# How a Nanobody Reads a Helical Face of VapC

The surface covered here is a mostly helical face of the ribonuclease VapC from Chloroflexota. VapC proteins are the toxin halves of bacterial toxin–antitoxin pairs. Greasy side chains form the middle of this face, with an exposed phenylalanine and an arginine on one side and a cluster of acidic residues on the other. The binder is a nanobody, a single antibody domain that makes contact mainly through its CDR2 and CDR3 loops. Structures and changes in binding alike are computed, not measured in the laboratory.

Both chains are numbered sequentially from their first residue.

Target, VapC: MSDDIYFIDANVIMYAVGAAHPLKAPCAQIMADIGDQQIRSVTSVEVLQEILHRFSALKRRHDAITIVQRLAFLVDEVLPITPADMKRALTVHQQFDELMVRDSLHAATMLNHGLTRIVTADAHFDGLPGIVRIDPRHWQAHRTGMSAPA

Starting nanobody: QVQLQESGGGLVQAGDSLRLSCAASGRTDSLRAAGWFRQAPGKEREFVAGIMGSNDRTHYADFVKGRFTISRDNVKNTVYLQMNSLKPEDTAVYYCAAAPNVFELLFTSDDLYWGQGTQVTVSS

Computed backbone of the complex, before any changes:
């Protein structure tokens, strides 16, 4: 297992389990690496809420509950959302007007936990200080470039 | 290729126990996850329990509520489902499944190896 810790954004799961899309296979591979404990993975309660909301809005309430339960089992940790996370999210949201509210909260939560790597299809995380985006399309190249620490 | 054979089904009374077995044969060395699904008449196949990885991590559907226990014997290539406190709503065909990885087992039914199924009937 690598020493790197990856925050997993909702769109990774959504593409992995969704309909045919060019991102489906890369995201399924990321999810397979998570499940096989090849990487250390975290997500947050906000990511789980986003998934629950999106599938429920599609009239897929049962799928939403199942996916959230299985994702919570699959990742190494589900981070809480605290008042401190929201306080920092307000600052991030003010400073980076391209970020959606949920993305500002993801970034804030990561920064408050000392996390620097996010796996996401959302390019709006590019250029965010302290955060490095790993694009699912480039996941395999990223993995190949990683050292195998002792 | 991979063949899965379930056994241990039958007719029982509510409150009884059953133990299902799933023997795997063929090229099983790349299969890292196994589990049980069930399908009642007129319903979609649904996940029951899974066992995964070298440390036998387990995951259960909510309706199990601690009544079922999945385990495996890697020497015999056999997966077990101990079902206790059976209810009439547990009546279904139970299928063993195997997958290359945990994601495939938990999030997709399209890429799994399947057994033929064993009937469990729980009368009230």

In the starting model, Phe103 and Phe107 of CDR3 cover the greasy centre. Phe103 lies against target residues Ala16, Val17, Ala28, Met31 and Ala32, while Phe107 meets Val17, Ile67, Arg70 and Leu74. CDR2 works around target Phe73, and this design is the first baseline.

## 1. Phe103Ile, Leu106Trp and Phe107Trp

This variant carries three CDR3 mutations, and its modelled interaction gets much weaker. The baseline is kept. Before the change, Leu106 touches target Arg70 and Phe73 and its backbone hydrogen-bonds to Arg70, between the areas held by the two phenylalanines. Afterwards the model cannot place the binder reliably, so there are no new contacts to read. A likely reason is that the mutations redistribute bulk across a closely matched greasy surface, though the three cannot be separated.

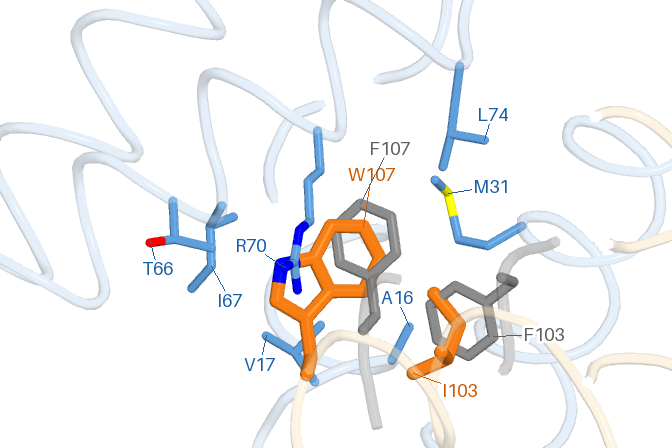
Phe103Ile and Phe107Trp near target residues Ala16, Val17, Met31, Ile67, Arg70 and Leu74, with old side chains in gray, new ones in orange and the target in blue. These views use one predicted model apiece and draw its polar contacts as dashes; only those that persist from model to model count as bonds in the text.

## 2. Thr58Gly, Asn101Gln and Phe103Val

One mutation falls in CDR2 and two in CDR3. Again the modelled interaction becomes much weaker, and the baseline stands. Thr58 only grazes target Phe73 and Asn101 rests on Ala32, whereas Phe103 spans five target residues. The variant has no dependable placement. Valine is smaller than phenylalanine and not aromatic, so it probably covers less of the greasy patch, but the other two mutations may contribute.

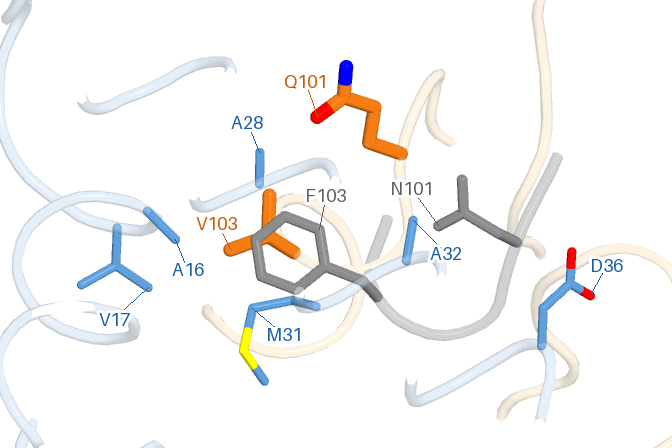
Phe103Val and Asn101Gln beside target residues Ala16, Val17, Ala28, Met31, Ala32 and Asp36.

## 3. Met52Val, Thr58Ala and Asn101Arg

Here two CDR2 mutations accompany one in CDR3. The modelled interaction gets stronger, and this variant becomes the new baseline. Val52 still rests on target Phe73, as Met52 did, and Ala58 remains at the edge of the same residue. Arg101 keeps the contact with Ala32 and adds a hydrogen bond to Gln29. Nearby, His59 reaches Arg70, Leu106 reaches Leu74 and Phe107 reaches Ile13, while Val102 loses Leu74. The longer, polar arginine plausibly helps by reaching Gln29, though the gain belongs to the set.

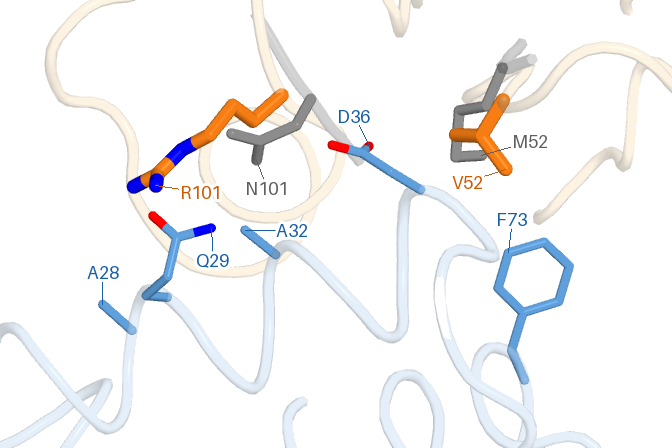
Asn101Arg and Met52Val with target residues Ala28, Gln29, Ala32, Asp36 and Phe73.

## 4. Arg57Leu, Arg101Lys and Val102Ile

The variant alters one CDR2 residue and two neighbours in CDR3. Its modelled interaction is much weaker than the baseline's, so nothing is carried forward. Arg57 normally lies against target Phe73 and hydrogen-bonds to that residue's backbone; Arg101 holds Gln29 and Ala32, and Val102 sits on Gly35. None of these can be followed into the variant, whose pose is unreliable. Leucine's side chain cannot make Arg57's hydrogen bond, which may account for part of the loss.

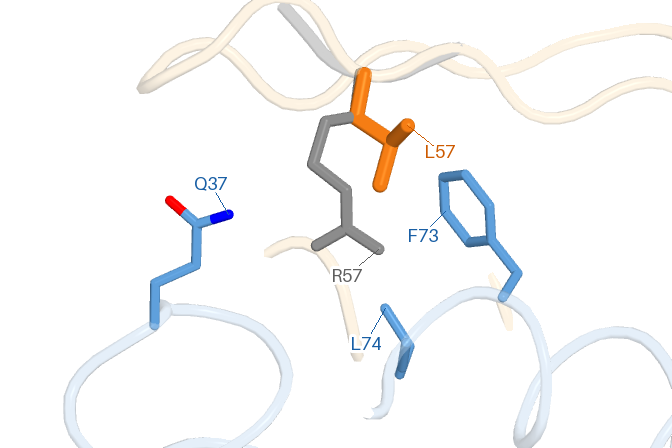
Arg57Leu, with the variant laid onto the earlier design's pose, near target residues Gln37, Phe73 and Leu74.

## 5. Asn55Arg and Val102Ser

With one mutation in CDR2 and one in CDR3, the modelled interaction is essentially unchanged, and the baseline remains. Asn55 merely approaches target Gln37; Arg55 lies against it and hydrogen-bonds to it through its own backbone. Ser102 stays on Gly35 and gains hydrogen bonds to Asp36 from both backbone and side chain. These additions bring no predicted benefit, perhaps because serine gives up valine's greasy surface in exchange.

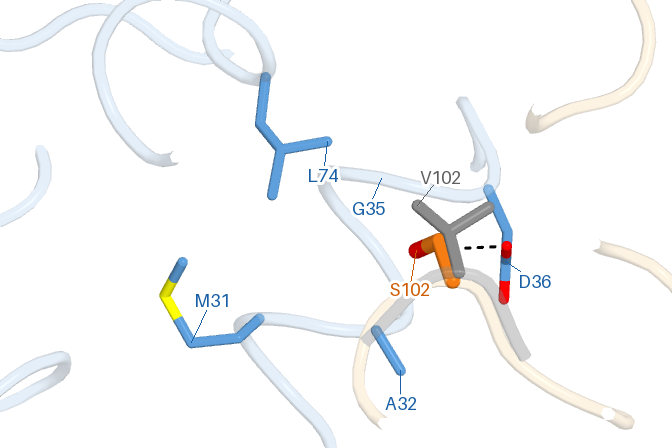
Val102Ser among target residues Met31, Ala32, Gly35, Asp36 and Leu74.

## 6. Ala58Leu and Phe107Tyr

This pair enlarges a CDR2 side chain and adds a hydroxyl group to a CDR3 aromatic. The modelled interaction weakens greatly; the baseline is retained. Ala58 sits at the margin of target Phe73, while Phe107 lies among Ile13, Val17, Met31, Ile67, Arg70 and Leu74. The variant's placement is too uncertain to show replacement contacts. Tyrosine's polar hydroxyl may be unwelcome in such greasy surroundings, but the larger residue at 58 could also be at fault.

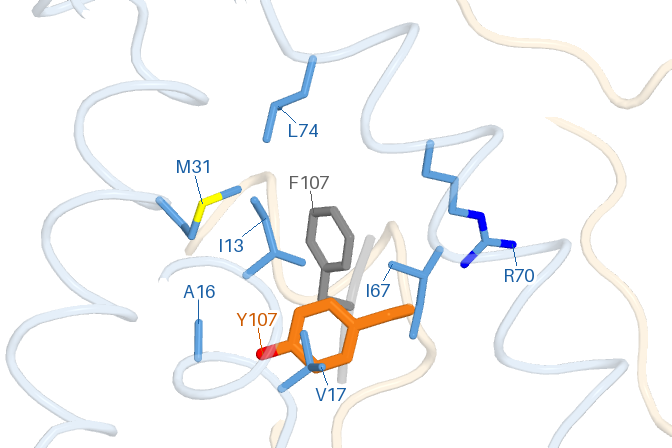
Phe107Tyr near target residues Ile13, Ala16, Val17, Met31, Ile67, Arg70 and Leu74.

## 7. Ala58Lys, Arg101Ile and Phe103Trp

One CDR2 and two CDR3 positions change together, and the modelled interaction becomes much weaker. The baseline does not move. This time the contacts can be compared. Ile101 still touches target Ala32 but loses the hydrogen bond to Gln29, which its side chain cannot make. Trp103 keeps Ala16, Val17 and Met31 yet gives up Ala28 and Ala32, and Phe107 loses Ile13. The bulkier tryptophan seems to match this patch less well than phenylalanine, while Lys58 still just grazes Phe73.

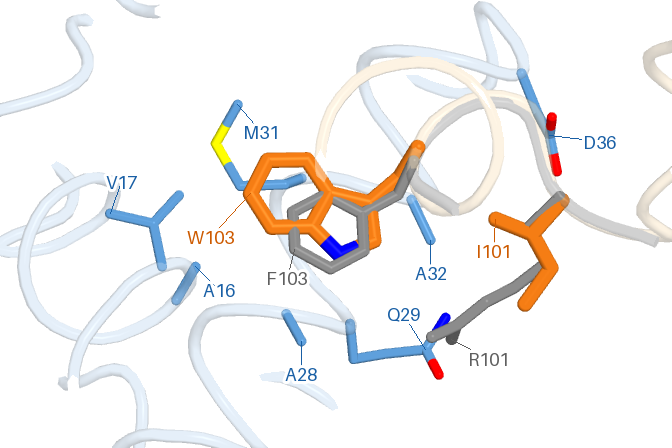
Phe103Trp and Arg101Ile with target residues Ala16, Val17, Ala28, Gln29, Met31, Ala32 and Asp36.

## 8. Pro100Asp and Thr108Asn

Both mutations are in CDR3, at positions without a steady target contact. The modelled interaction grows stronger, and the variant is adopted as the baseline. Neither new residue touches the target consistently. Elsewhere, Arg101 loses its hydrogen bond to Gln29 and Phe103 its contact with Ala28, so the listed contacts do not explain the improvement.

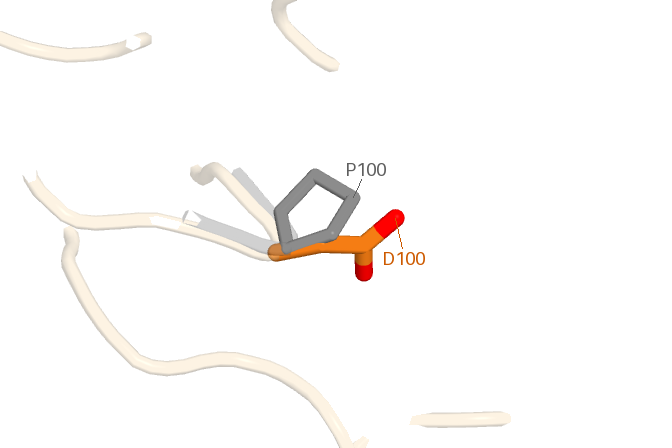
Pro100Asp, with no target residue close enough to be drawn.

## 9. Phe103Trp, Leu106Trp and Phe107Val

Three CDR3 contact residues change at once. The result is a much weaker modelled interaction, and the baseline holds. Phe103 had covered target Ala16, Val17, Met31 and Ala32; Leu106 had met Arg70, Phe73 and Leu74; Phe107 had reached from Ile13 to Leu74. No trustworthy pose replaces them. Two side chains grow and one shrinks, which probably spoils the fit, though no single mutation can be blamed.

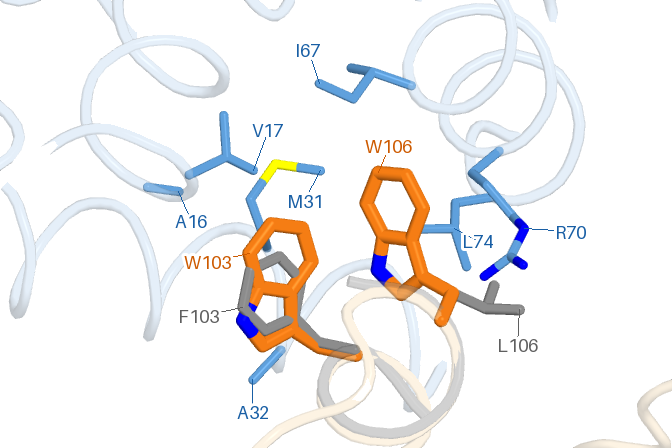
Phe103Trp and Leu106Trp near target residues Ala16, Val17, Met31, Ala32, Ile67, Arg70 and Leu74.

## 10. Arg57Gln and Ala58Ser

These neighbouring mutations lie in CDR2. They leave the modelled interaction much weaker, and the baseline is unchanged. Arg57 had combined contact with target Phe73 and a hydrogen bond to its backbone, beside the marginal Ala58. The variant cannot be placed with confidence. Glutamine can still hydrogen-bond, but it is shorter and uncharged, so it may not fill arginine's role; Ser58 may matter too.

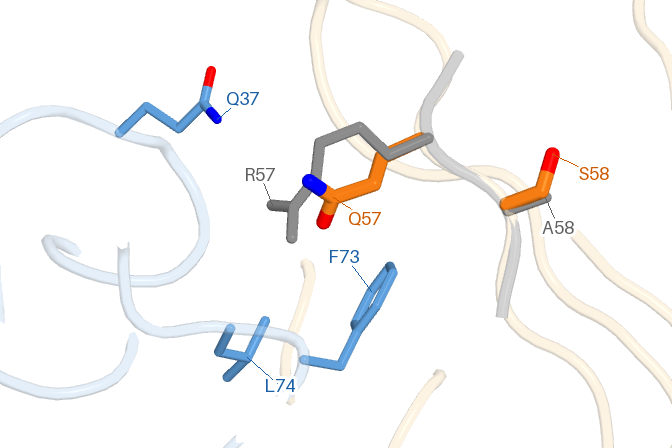
Arg57Gln and Ala58Ser, with the variant laid onto the earlier design's pose, near target residues Gln37, Phe73 and Leu74.

## 11. Phe103Arg, Leu106Thr and Phe107Leu

All three mutations strike the greasy part of CDR3. The modelled interaction falls far below the baseline, which is kept. The original residues together cover the target from Ala16 and Ile13 across to Phe73 and Leu74, but the variant offers no reliable contacts for comparison. Putting a charge at 103 and a more polar residue at 106 likely suits this surface poorly. Leu107 stays greasy but loses the aromatic ring, and its separate effect is unknown.

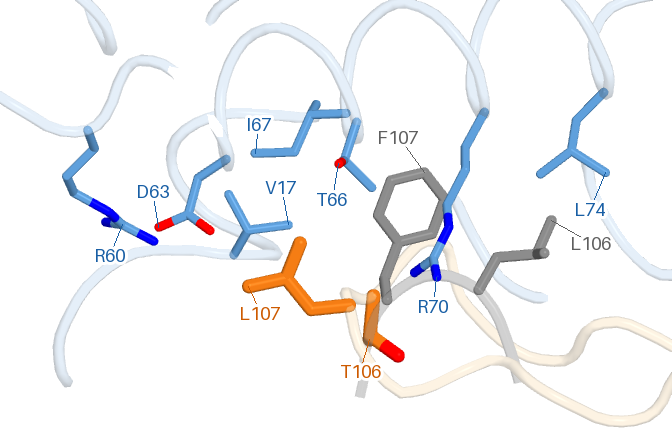
Phe107Leu and Leu106Thr near target residues Val17, Arg60, Asp63, Thr66, Ile67, Arg70 and Leu74.

## 12. Arg57Phe and Ala58Ile

CDR2 receives two larger greasy residues in place of arginine and alanine. Once more the modelled interaction is much weaker, and the baseline stays. Arg57's hydrogen bond to the backbone of target Phe73 cannot be made by a phenylalanine side chain. That loss is a reasonable suspect, but the pose is unreliable and Ile58 adds bulk of its own.

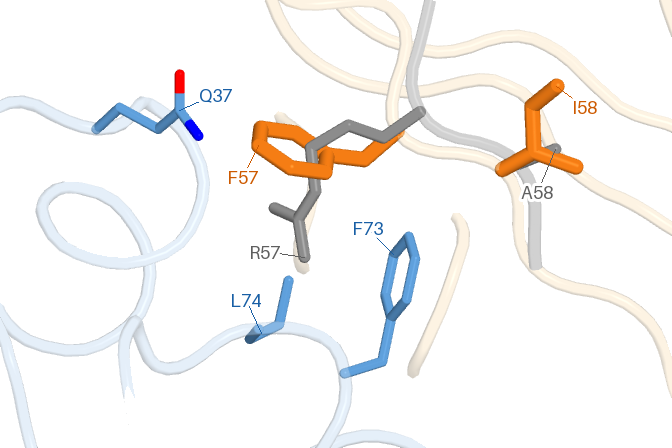
Arg57Phe and Ala58Ile, with the variant laid onto the earlier design's pose, near target residues Gln37, Phe73 and Leu74.

## 13. Asn55Ser and Phe107Trp

One mutation is in CDR2, the other in CDR3. The modelled interaction gets much weaker, leaving the baseline in place. Yet Trp107 touches the same target residues as Phe107: Ile13, Val17, Ile67, Arg70 and Leu74. Ser55 still only nears Gln37. The one recorded loss is the contact between the binder's Arg32, in CDR1, and Asp36. Tryptophan's extra size may strain the fit, but the contacts alone do not account for so large a drop.

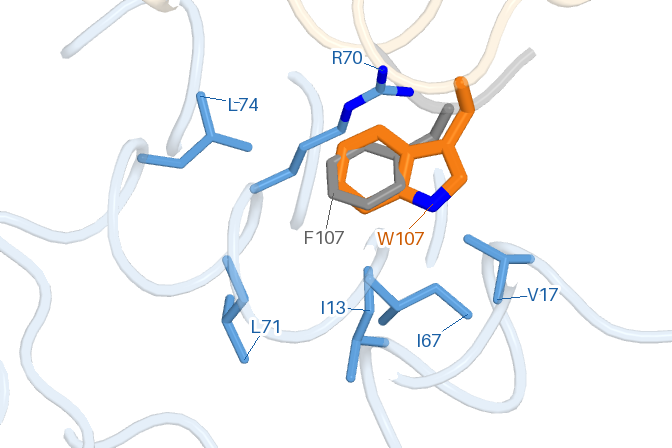
Phe107Trp among target residues Ile13, Val17, Ile67, Arg70, Leu71 and Leu74.

## 14. Gly53Leu, Ser54Arg and Asp111Ser

Two CDR2 mutations join one late in CDR3. The modelled interaction becomes stronger, and the variant replaces the baseline. Leu53 and Ser111 make no steady contact with the target, and Arg54 just reaches the edge of Gln37. Phe103 regains Ala28. That small change offers only a partial explanation, and the three mutations cannot be ranked against one another.

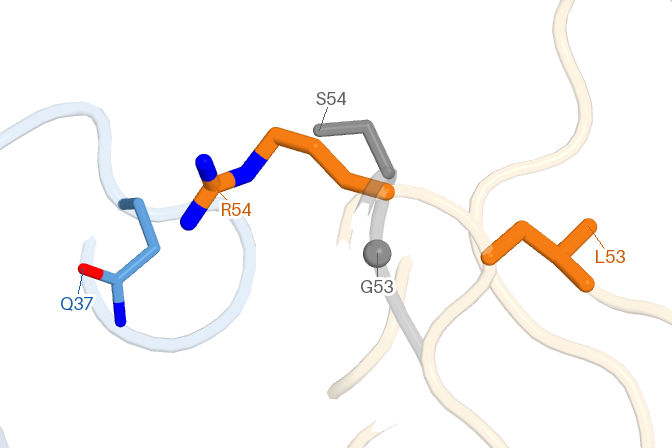
Ser54Arg and Gly53Leu near target residue Gln37.

## 15. Arg101Lys and Val102Ile

Two adjacent CDR3 residues change conservatively. The modelled interaction gets weaker, and the baseline is kept. There, Arg101 forms salt bridges with target Asp33 and Asp36 and hydrogen-bonds to the backbone of Ala32. Lys101 keeps contact with Ala32 and hydrogen-bonds to Gln29, but loses both salt bridges; the binder's Arg32 also loses its salt bridge with Asp36. Ile102 preserves valine's contacts with Gly35 and Asp36. The lost charge pairing is the likeliest reason, since lysine carries the same charge but does not hold these partners in the model.

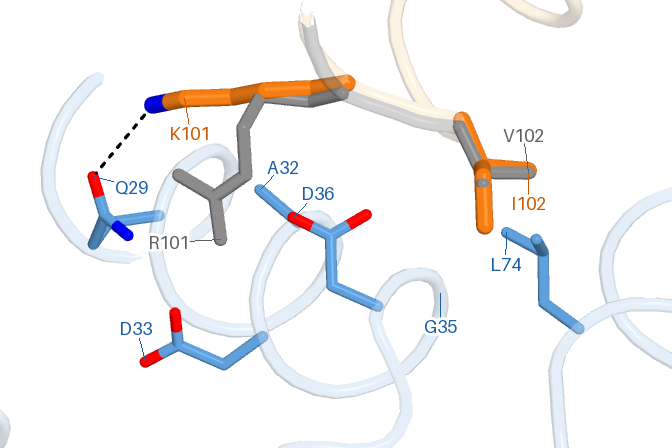
Arg101Lys and Val102Ile with target residues Gln29, Ala32, Asp33, Gly35, Asp36 and Leu74.

## The best design

The best design is the baseline carrying Met52Val, Gly53Leu, Ser54Arg, Thr58Ala, Pro100Asp, Asn101Arg, Thr108Asn and Asp111Ser. Its modelled interaction is much stronger than that of the starting nanobody.

Final nanobody: QVQLQESGGGLVQAGDSLRLSCAASGRTDSLRAAGWFRQAPGKEREFVAGIVLRNDRAHYADFVKGRFTISRDNVKNTVYLQMNSLKPEDTAVYYCAAADRVFELLFNSDSLYWGQGTQVTVSS

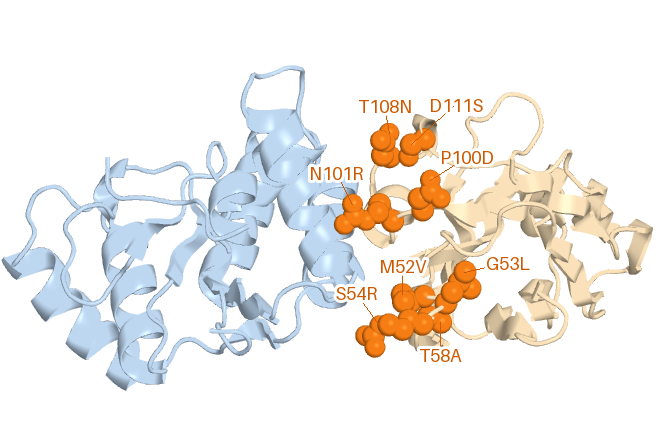
The whole final complex, with the target in pale blue, the binder in pale orange and the side chains that differ from the start as orange spheres.

## What this target wants from a binder

The predictions favor phenylalanine at binder positions 103 and 107, over the target's greasy centre. Every replacement tried at either position accompanies a large predicted loss, whether smaller, larger or more polar, although always alongside other mutations. Leu106 looks similarly valuable beside target Arg70, Phe73 and Leu74; tryptophan and threonine there appear only in variants that fare much worse.

At the edges, polar and charged groups matter more. Arg57 suits the backbone and ring of target Phe73, and leucine, glutamine and phenylalanine all coincide with large predicted losses. Arg101 suits the acidic side near Asp33 and Asp36, where lysine appears a poorer substitute. A small residue at 58 is compatible with the best model, but its own effect is never isolated. Position 102 accepts valine, and serine arrives without a predicted penalty, though also without a gain.

The predictions therefore advise against disturbing the two phenylalanines, Leu106 or Arg57, and against judging a mutation by contacts alone. Some changes away from the target accompany predicted improvements, while Trp107 keeps its contacts in a variant predicted to bind much less well.